Biochemist: The target is a lipocalin-like domain-containing protein from Paracraurococcus sp. LOR1-02, possibly just one domain of it: MTALAGTMWKLLEVTAVDAAGQEVPSPIGSHPLGFVMFGEDRMLVAVADARPAAALQDAPARALVSYTGTYRFDGSELVTATDAASRPDLMMEQVREMRFEGATRLVVTPRNSLLGRTGGLVFVWERVG

The starting design is a 64-residue minibinder: DRIMSLLLRQDSDGYYYYIRQRGDKYELYRYNYSGVTFIREITKDEAEYLVDKYATAESYLSFV

Folding the sequences together gives this model.
């Protein structure tokens, strides 16, 4: 079992697939940037589209998602009781399947859904702390 | 019961709408820069209609 406490991770990539399993553009956008930190019992995450300022004119608004909360981790499932977030639709229990790949990679699959919709998202993180 | 939410498309009035589920209860909310408003409880069928019609790729930012 790998403990999350005391670790920090940088986002490497986000993939999204539709219901048919075909890759589609992710909701984060073309320049994903993000960090997640785990304390003993609290985590925080921020993920954004880091498009350069010159690329923003006449383009969709850059996504920004951030939240924090107390968490439980059982070795494979992370559950965060979110108590502060950048948007009110994030104020829910955040449930993630966590799969370690060696010592430095973490593959994260959101398990939240509503009416069968999941977004088909997968996040790959690299340890930086 | 676990709370689940899903963002819907921003409406022409400038508000973002989202559905919040707890168990078999569904609720419609909206927000903008000034705050969050509960609109009303909705049925599961109404929630399915709203998601089918107004959920977009951006909606999955709720699950990031």
């Amino acid at each position: 079992m790998t403990a999350l406490a005391g670790t920090m991770w940088k986002l490497l990539e986000v993939t999204a697939v539709d219901a048919a399993g075909q890759e589609v553009p992710s909701p984060i956008g073309s320049h994903p940037l993000g960090f997640v930190m785990f304390g003993e019992d609290r985590m925080l995450v921020a993920v954004a589209d880091a498009r350069p300022a010159a690329a923003l004119q006449d383009a969709p608004a850059r996504a920004l998602v951030s939240y924090t909360g107390t968490y439980r981790f059982d070795g494979s499932e992370l559950v965060t009781a979110t108590d502060a977030a950048s948007r009110p639709d994030l104020m829910m229990e955040q449930v993630r399947e966590m799969r370690f790949e060696g010592a430095t990679r973490l593959v994260v699959t959101p398990r939240n859904s509503l009416l069968g919709r999941t977004g088909g998202l997968v996040f790959v993180w690299e340890r930086v702390g | 019961d676990r709370i689940m939410s899903l963002l819907l498309r921003q409406d022409s009035d400038g508000y973002y709408y989202y559905i919040r589920q707890r168990g078999d209860k569904y609720e419609l909310y909206r927000y903008n820069y000034s705050g969050v408003t509960f609109i009303r409880e909705i049925t599961k069928d109404e929630a399915e209609y709203l998601v089918d019609k107004y959920a977009t790729a951006e909606s999955y930012l709720s699950f990031v």

Where do they meet?

Structural biologist: The binder's sheet rests against the target's Pro88 and Asp89 and a loop carrying Leu114, Leu115 and Arg117. The binder's first helix also meets that loop, while its second helix and C-terminus reach a hydrophobic patch around target Ile28, Val65 and Phe123. All structures and outcomes here are computed, and none has been measured experimentally.

Biochemist: What does Tyr31→Arg do to the binder?

Structural biologist: Tyr31, on the third strand, lies against target Pro88 and hydrogen-bonds to Asp89. The modelled interaction gets weaker, so the starting design remains the current lead. Arginine still touches Pro88 but loses the hydrogen bond, despite a charge that could suit aspartate. The ring probably fits better here.

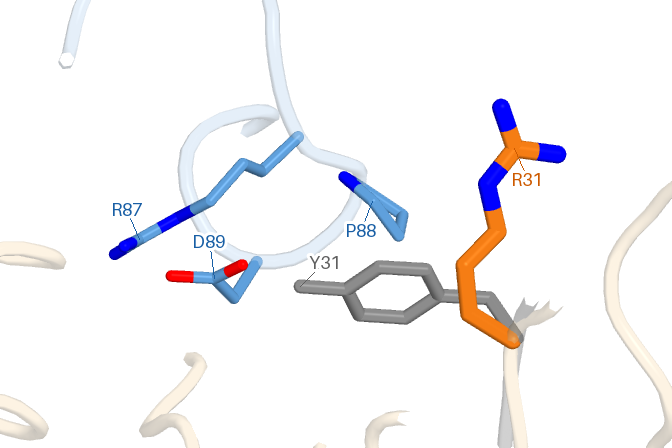
Tyr31→Arg near target Arg87, Pro88 and Asp89, with the old side chain gray, the new one orange and target residues blue. These views use one predicted model apiece and draw its polar contacts as dashes; the text counts only contacts that most of the models share.

Biochemist: What about Glu48→Asp?

Structural biologist: Glu48, in the first helix, rests against target Leu115. The mutation is predicted to be tolerated, without benefit, and is not kept. The shorter aspartate gives up Leu115 and forms a salt bridge with target Arg117, perhaps an even trade.

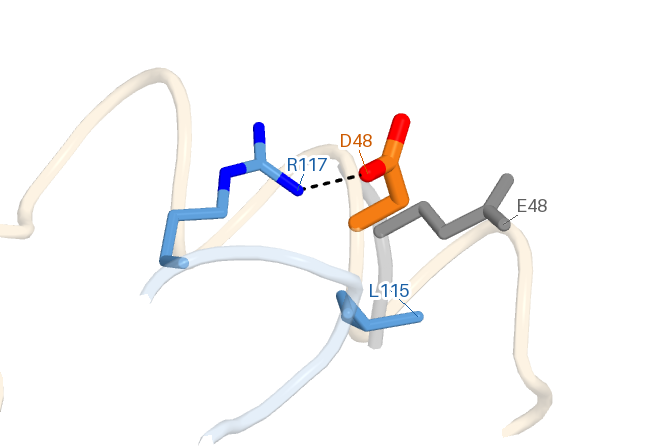
Glu48→Asp beside target Leu115 and Arg117.

Biochemist: And Val51→Ile, along the same helix?

Structural biologist: Val51 contacts target Leu115 and Arg117. The predicted effect is neutral, and valine stays. Isoleucine touches the same residues, so its extra carbon apparently adds little.

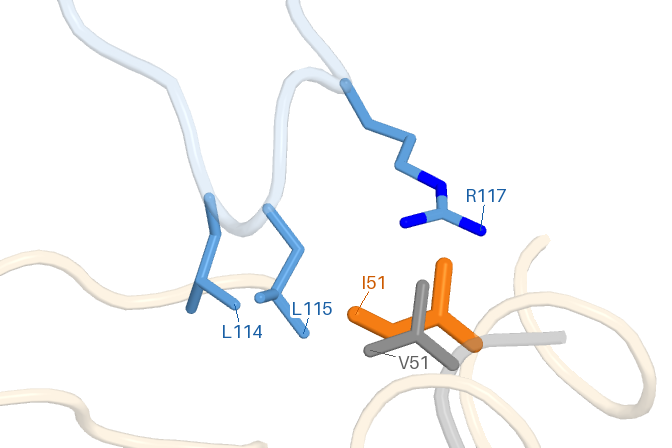
Val51→Ile with target Leu114, Leu115 and Arg117.

Biochemist: How does Ile19→Tyr fare?

Structural biologist: Ile19, on the second strand, packs against target Leu114. This variant is strongly disfavored by the calculation. Tyrosine leaves Leu114 and only grazes Leu115, and binder Leu6 loses Leu114 too. The large ring probably disrupts a close fit among aliphatic side chains.

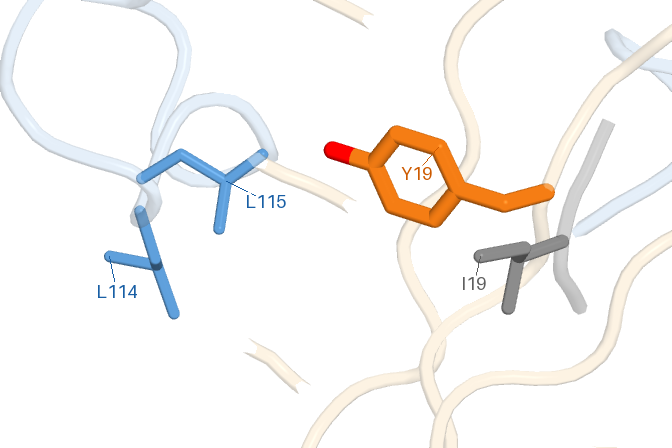
Ile19→Tyr near target Leu114 and Leu115.

Biochemist: What happens with Ile39→Leu?

Structural biologist: Ile39, on the fourth strand, has no lasting contact with the target. The modelled interaction is essentially unchanged, and the mutation is left behind. Leucine makes no lasting contact either, which likely explains the indifference.

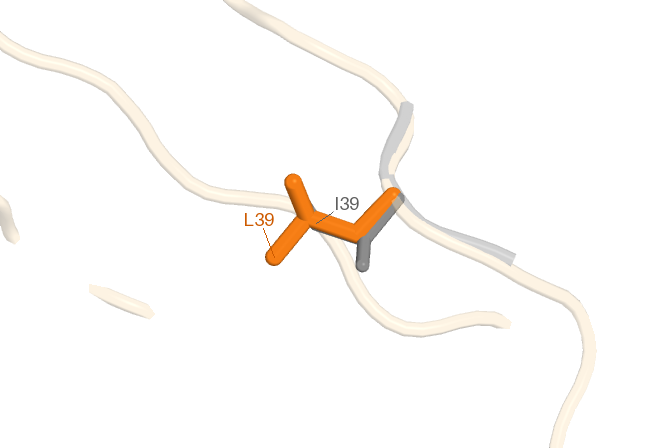
Ile39→Leu, with no target residue close enough to be drawn.

Biochemist: And Phe63→Asn?

Structural biologist: Phe63, in the second helix, touches target Met92, Asn112, Ser113 and Thr118, and its backbone hydrogen-bonds to Arg96. The mutation is predicted to improve binding, making this variant the current lead. Asparagine retains the Arg96 bond, contacts Pro110 and hydrogen-bonds to the backbone of Thr118. Elsewhere, binder Arg2 gains a salt bridge with target Glu77, and binder Ser5 a hydrogen bond to the Asp89 backbone. A compact amide may suit the loop's polar backbone better than a ring that cannot hydrogen-bond.

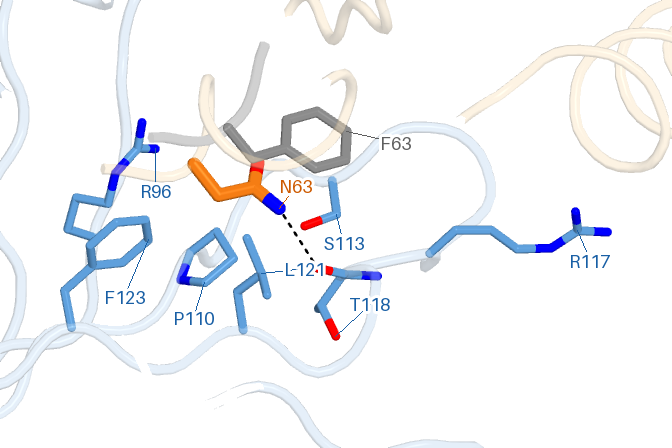
Phe63→Asn among target residues including Arg96, Pro110 and Thr118.

Biochemist: With Asn63 in place, what does Tyr18→Phe do?

Structural biologist: Tyr18, on the second strand, lies against target Pro88 and Asp89. Removing its hydroxyl is predicted to be tolerated but no better, so tyrosine remains. Phenylalanine keeps both contacts, suggesting that the ring does the work.

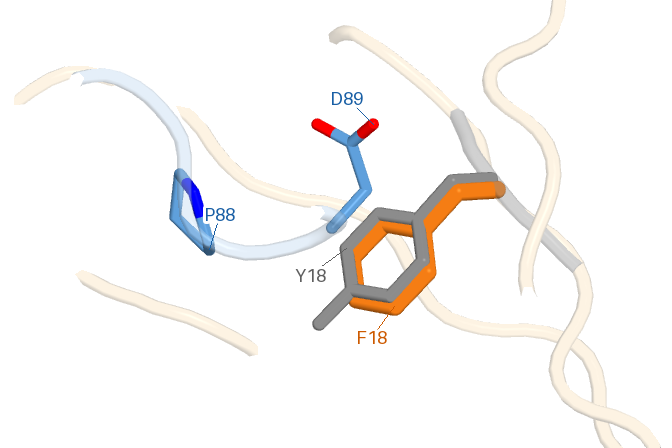
Tyr18→Phe beside target Pro88 and Asp89.

Biochemist: What about Met4→Gln?

Structural biologist: Met4, on the first strand, contacts target Asn112, Ser113 and Leu114. The predicted effect is strongly negative. Glutamine hydrogen-bonds to Asn112 and the Ser113 backbone but loses Leu114, while binder Ile3 and Ser5 part from target Met92. The new bonds probably cannot repay the lost packing and the cost of stripping water from an amide.

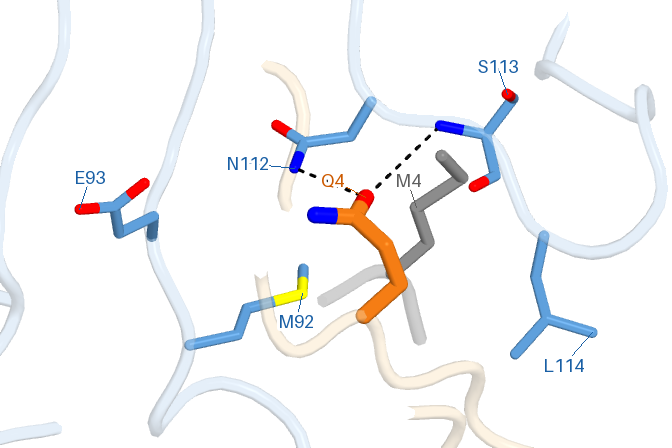
Met4→Gln near target Met92, Asn112, Ser113 and Leu114.

Biochemist: How does Tyr26→Asp come out?

Structural biologist: Tyr26, on the third strand, rests against target Leu115. The modelled interaction gets much weaker. Aspartate makes no steady contact, and binder Gln21 loses its hydrogen bond to the Leu115 backbone. A short, charged side chain is presumably poor cover for a leucine.

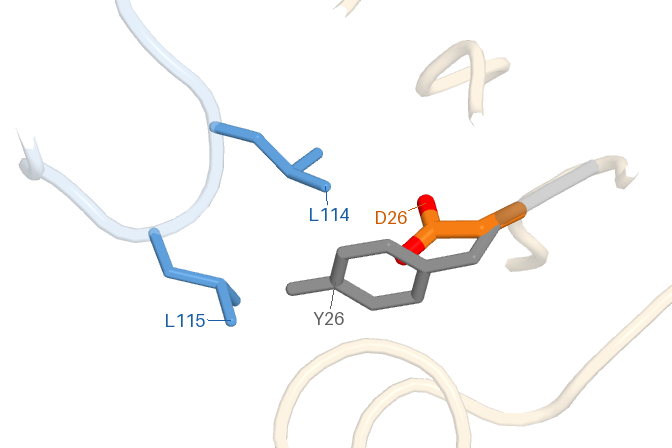
Tyr26→Asp near target Leu114 and Leu115.

Biochemist: And Met4→Ala?

Structural biologist: This again replaces the methionine touching target Asn112, Ser113 and Leu114. It is predicted to be advantageous and joins Asn63 in the current lead. Alanine gives up Asn112 but still contacts Ser113 and Leu114. A methyl group may let the strand settle against the loop while, unlike glutamine, keeping the contact nonpolar.

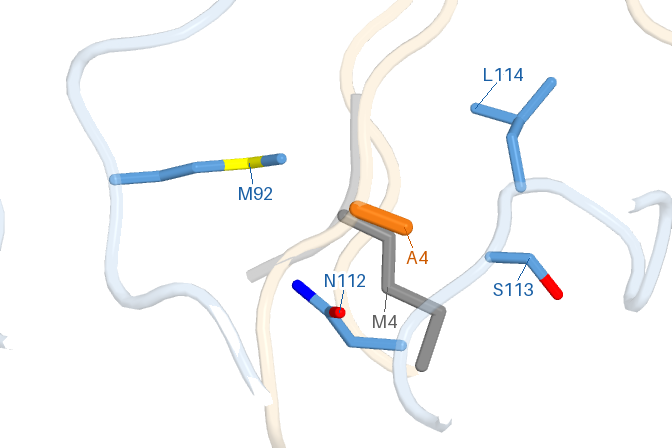
Met4→Ala with target Asn112, Ser113 and Leu114.

Biochemist: What does Gln21→Glu do?

Structural biologist: Gln21, on the second strand, touches target Leu114 and hydrogen-bonds to the Leu115 backbone. The mutation is predicted to impair binding. Glutamate keeps both contacts, so they do not explain the result. A charge beside the leucines may be costly, and farther away binder Ser62 loses its backbone bond to target Arg96.

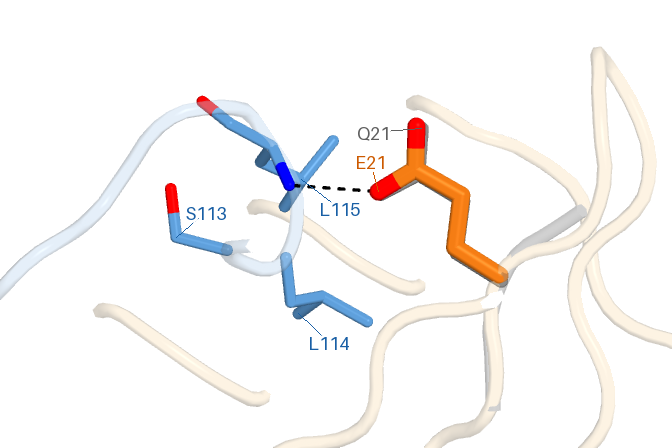
Gln21→Glu beside target Ser113, Leu114 and Leu115.

Biochemist: What about Arg2→Pro?

Structural biologist: Arg2, in the N-terminal loop, forms a salt bridge with target Glu77 and lies against Val95. The variant is disfavored by the calculation. Proline retains Val95 but has no charge to pair with Glu77, the likely reason, and it also restricts the backbone.

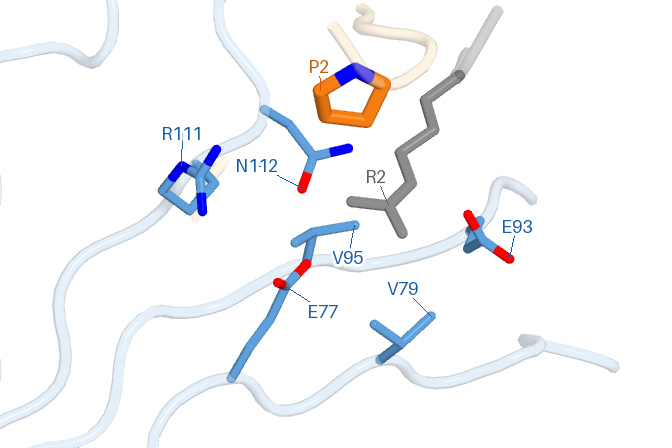
Arg2→Pro near target Glu77, Glu93 and Val95.

Biochemist: And Leu7→Arg?

Structural biologist: Leu7, on the first strand, contacts target Arg87 and Asp89. The modelled interaction gets stronger, and Arg7 joins Ala4 and Asn63 in the current lead. Arginine touches the same residues, while binder Tyr31 regains a hydrogen bond to Asp89 that had lapsed along the way. A flexible polar side chain may suit this charged surface, but Arg7 forms no salt bridge and sits near the like charge of Arg87, so the explanation is incomplete.

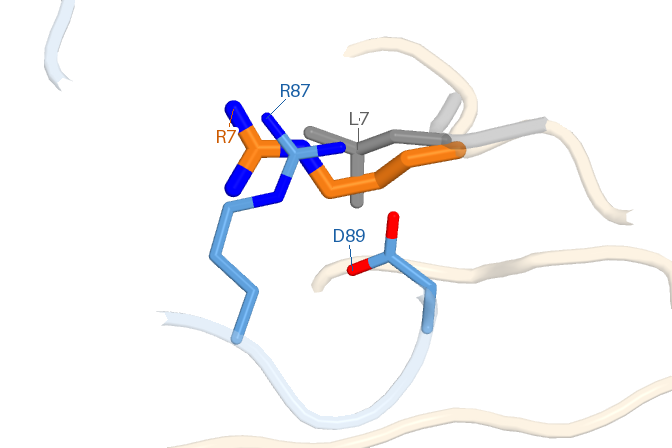
Leu7→Arg beside target Arg87 and Asp89.

Biochemist: What happens with Arg7→Trp at that position?

Structural biologist: It removes the arginine lying against target Arg87 and Asp89, and is predicted to be very damaging. Tryptophan touches both and avoids the like-charge pairing, but binder Tyr31 loses its Asp89 bond, and binder Tyr60 and Leu61 lose target Leu121 and Phe123, respectively. The rigid ring may shift how the binder sits.

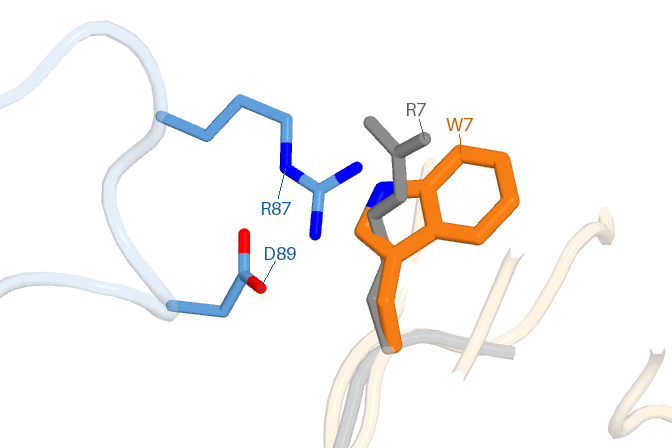
Arg7→Trp beside target Arg87 and Asp89.

Biochemist: How does Ala47→Asn fare?

Structural biologist: Ala47, in the first helix, only brushes target Leu115. The mutation is predicted to impair binding severely. Asparagine merely grazes Leu114, and binder Tyr26, Lys44 and Glu48 all lose Leu115. Alanine's small size probably leaves room for that leucine to nestle among its neighbors.

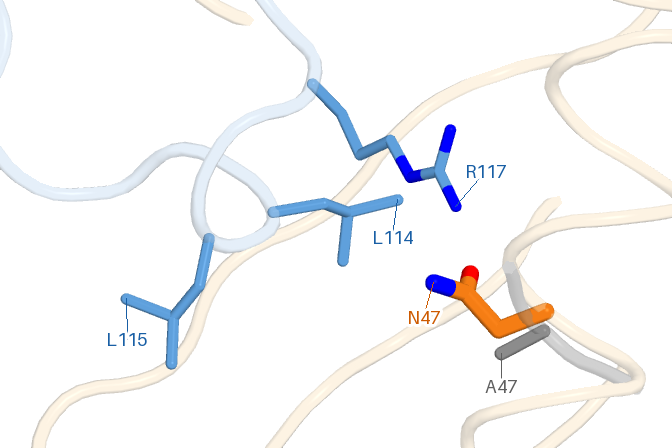
Ala47→Asn near target Leu114, Leu115 and Arg117.

Biochemist: What about Tyr31→Gln?

Structural biologist: In the current lead, Tyr31 lies against target Pro88 and hydrogen-bonds to Asp89. The predicted effect is negative. Glutamine preserves both contacts, so the hydrogen bond alone seems insufficient, and a flat ring may cover the proline better. Binder Leu61 and Val64 also lose target Phe123 and Trp125, respectively.

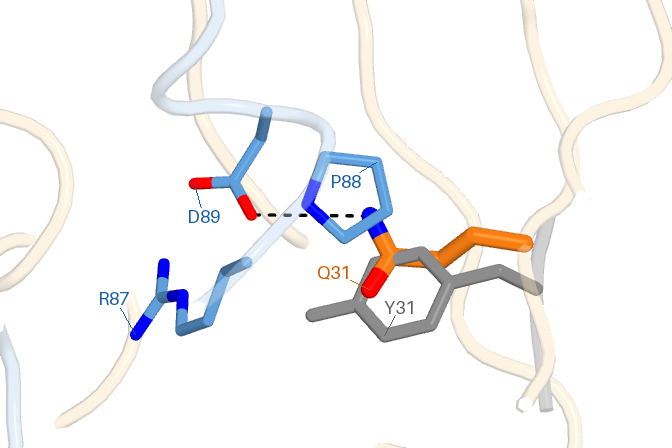
Tyr31→Gln with target Arg87, Pro88 and Asp89.

Biochemist: And Ala4→His?

Structural biologist: Ala4 sits against target Ser113 and Leu114. The calculation strongly disfavors the change. Histidine keeps those contacts and hydrogen-bonds to the Ser113 backbone, but binder Ile3 loses its backbone bond to target Asn112, and binder Arg2 switches from Glu77 to Glu93. As with glutamine, a larger polar group seems to unsettle the neighboring residues.

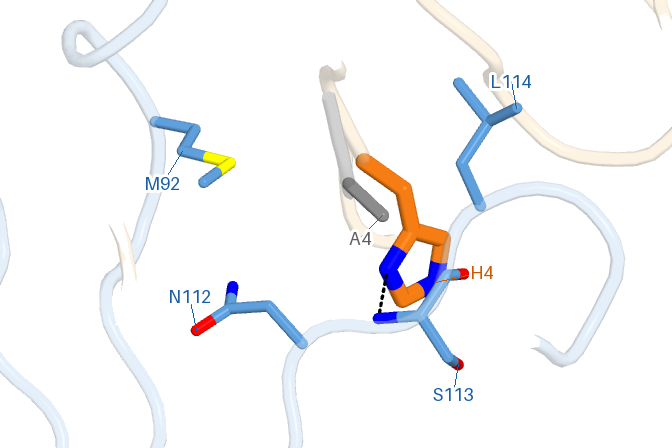
Ala4→His near target Asn112, Ser113 and Leu114.

Biochemist: What does Gln21→Ile do?

Structural biologist: Gln21 currently reaches the target through its hydrogen bond to the Leu115 backbone. The modelled interaction becomes far weaker. Isoleucine packs against Leu115, but its side chain cannot make that bond. Taken with glutamate, this suggests that the position needs a polar but uncharged group.

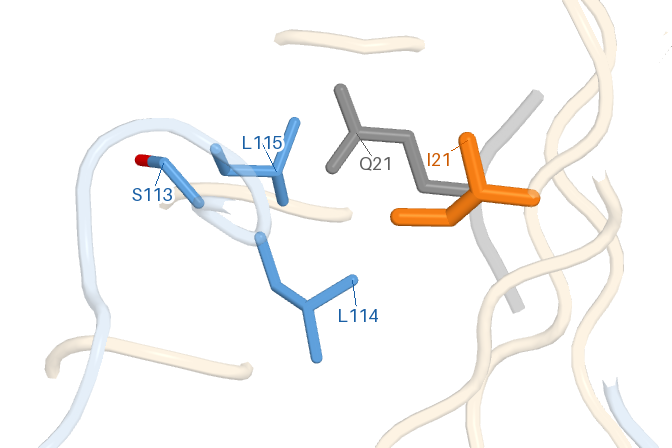
Gln21→Ile beside target Ser113, Leu114 and Leu115.

Biochemist: What about Tyr31→Arg, this time in the current lead?

Structural biologist: Tyr31 still contacts target Pro88 and hydrogen-bonds to Asp89. Here the mutation is predicted to be severely damaging. Arginine again keeps Pro88 and loses the bond, and now binder Arg7, Tyr18 and Val36 lose target Arg87, Asp89 and Pro88, respectively. With Arg7 present, more positive charge near Arg87 may deepen the penalty, although the two backgrounds differ elsewhere too.

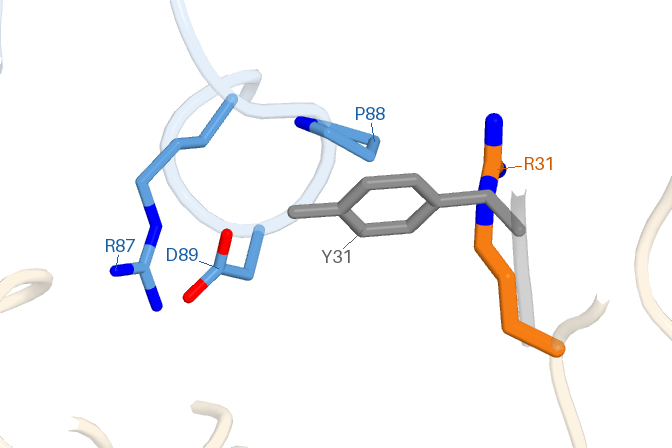
Tyr31→Arg near target Arg87, Pro88 and Asp89.

Biochemist: Which design comes out best overall?

Structural biologist: The one carrying Met4→Ala + Leu7→Arg + Phe63→Asn, which is predicted to bind far better than the start and has a confidently modelled interface: DRIASLRLRQDSDGYYYYIRQRGDKYELYRYNYSGVTFIREITKDEAEYLVDKYATAESYLSNV

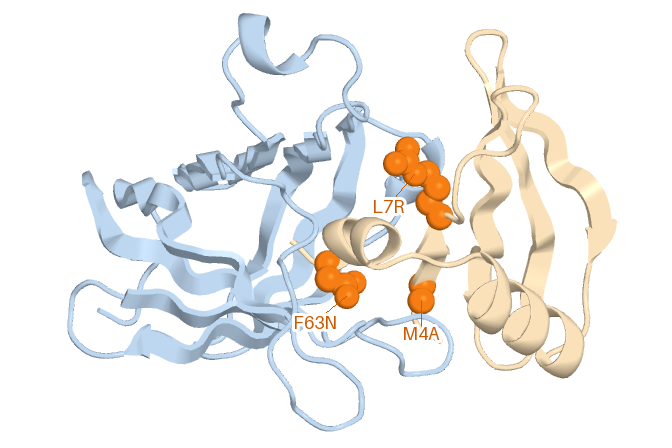
The final complex, with the target pale blue, the binder pale orange and the side chains that differ from the start as orange spheres.

Biochemist: So what does this target want from a binder?

Structural biologist: The predictions favor a close fit around the target's Leu114 and Leu115. On the binder, that means aliphatic Ile19, aromatic Tyr26, small alanines at positions 4 and 47, and a neutral amide at 21 to bond with the loop's backbone. Against target Pro88 and Asp89, they favor tyrosine at binder position 31, accept either tyrosine or phenylalanine at 18, and prefer arginine to leucine or tryptophan at 7. They also favor binder Arg2 paired with target Glu77, and Asn63 bonded to the backbone of target Thr118.

Binder Tyr60, Leu61 and Val64 cover the hydrophobic patch and Asp52 pairs with target Arg117, though no variant tests them. Binder positions 39, 48 and 51 accept conservative swaps without predicted gain. The predictions argue against larger polar groups at 4 and 47, a bulky ring at 7 or 19, acids at 21 or 26, and giving up Arg2, Gln21 or Tyr31. An added hydrogen bond is not favored where it appears to disturb the surrounding fit.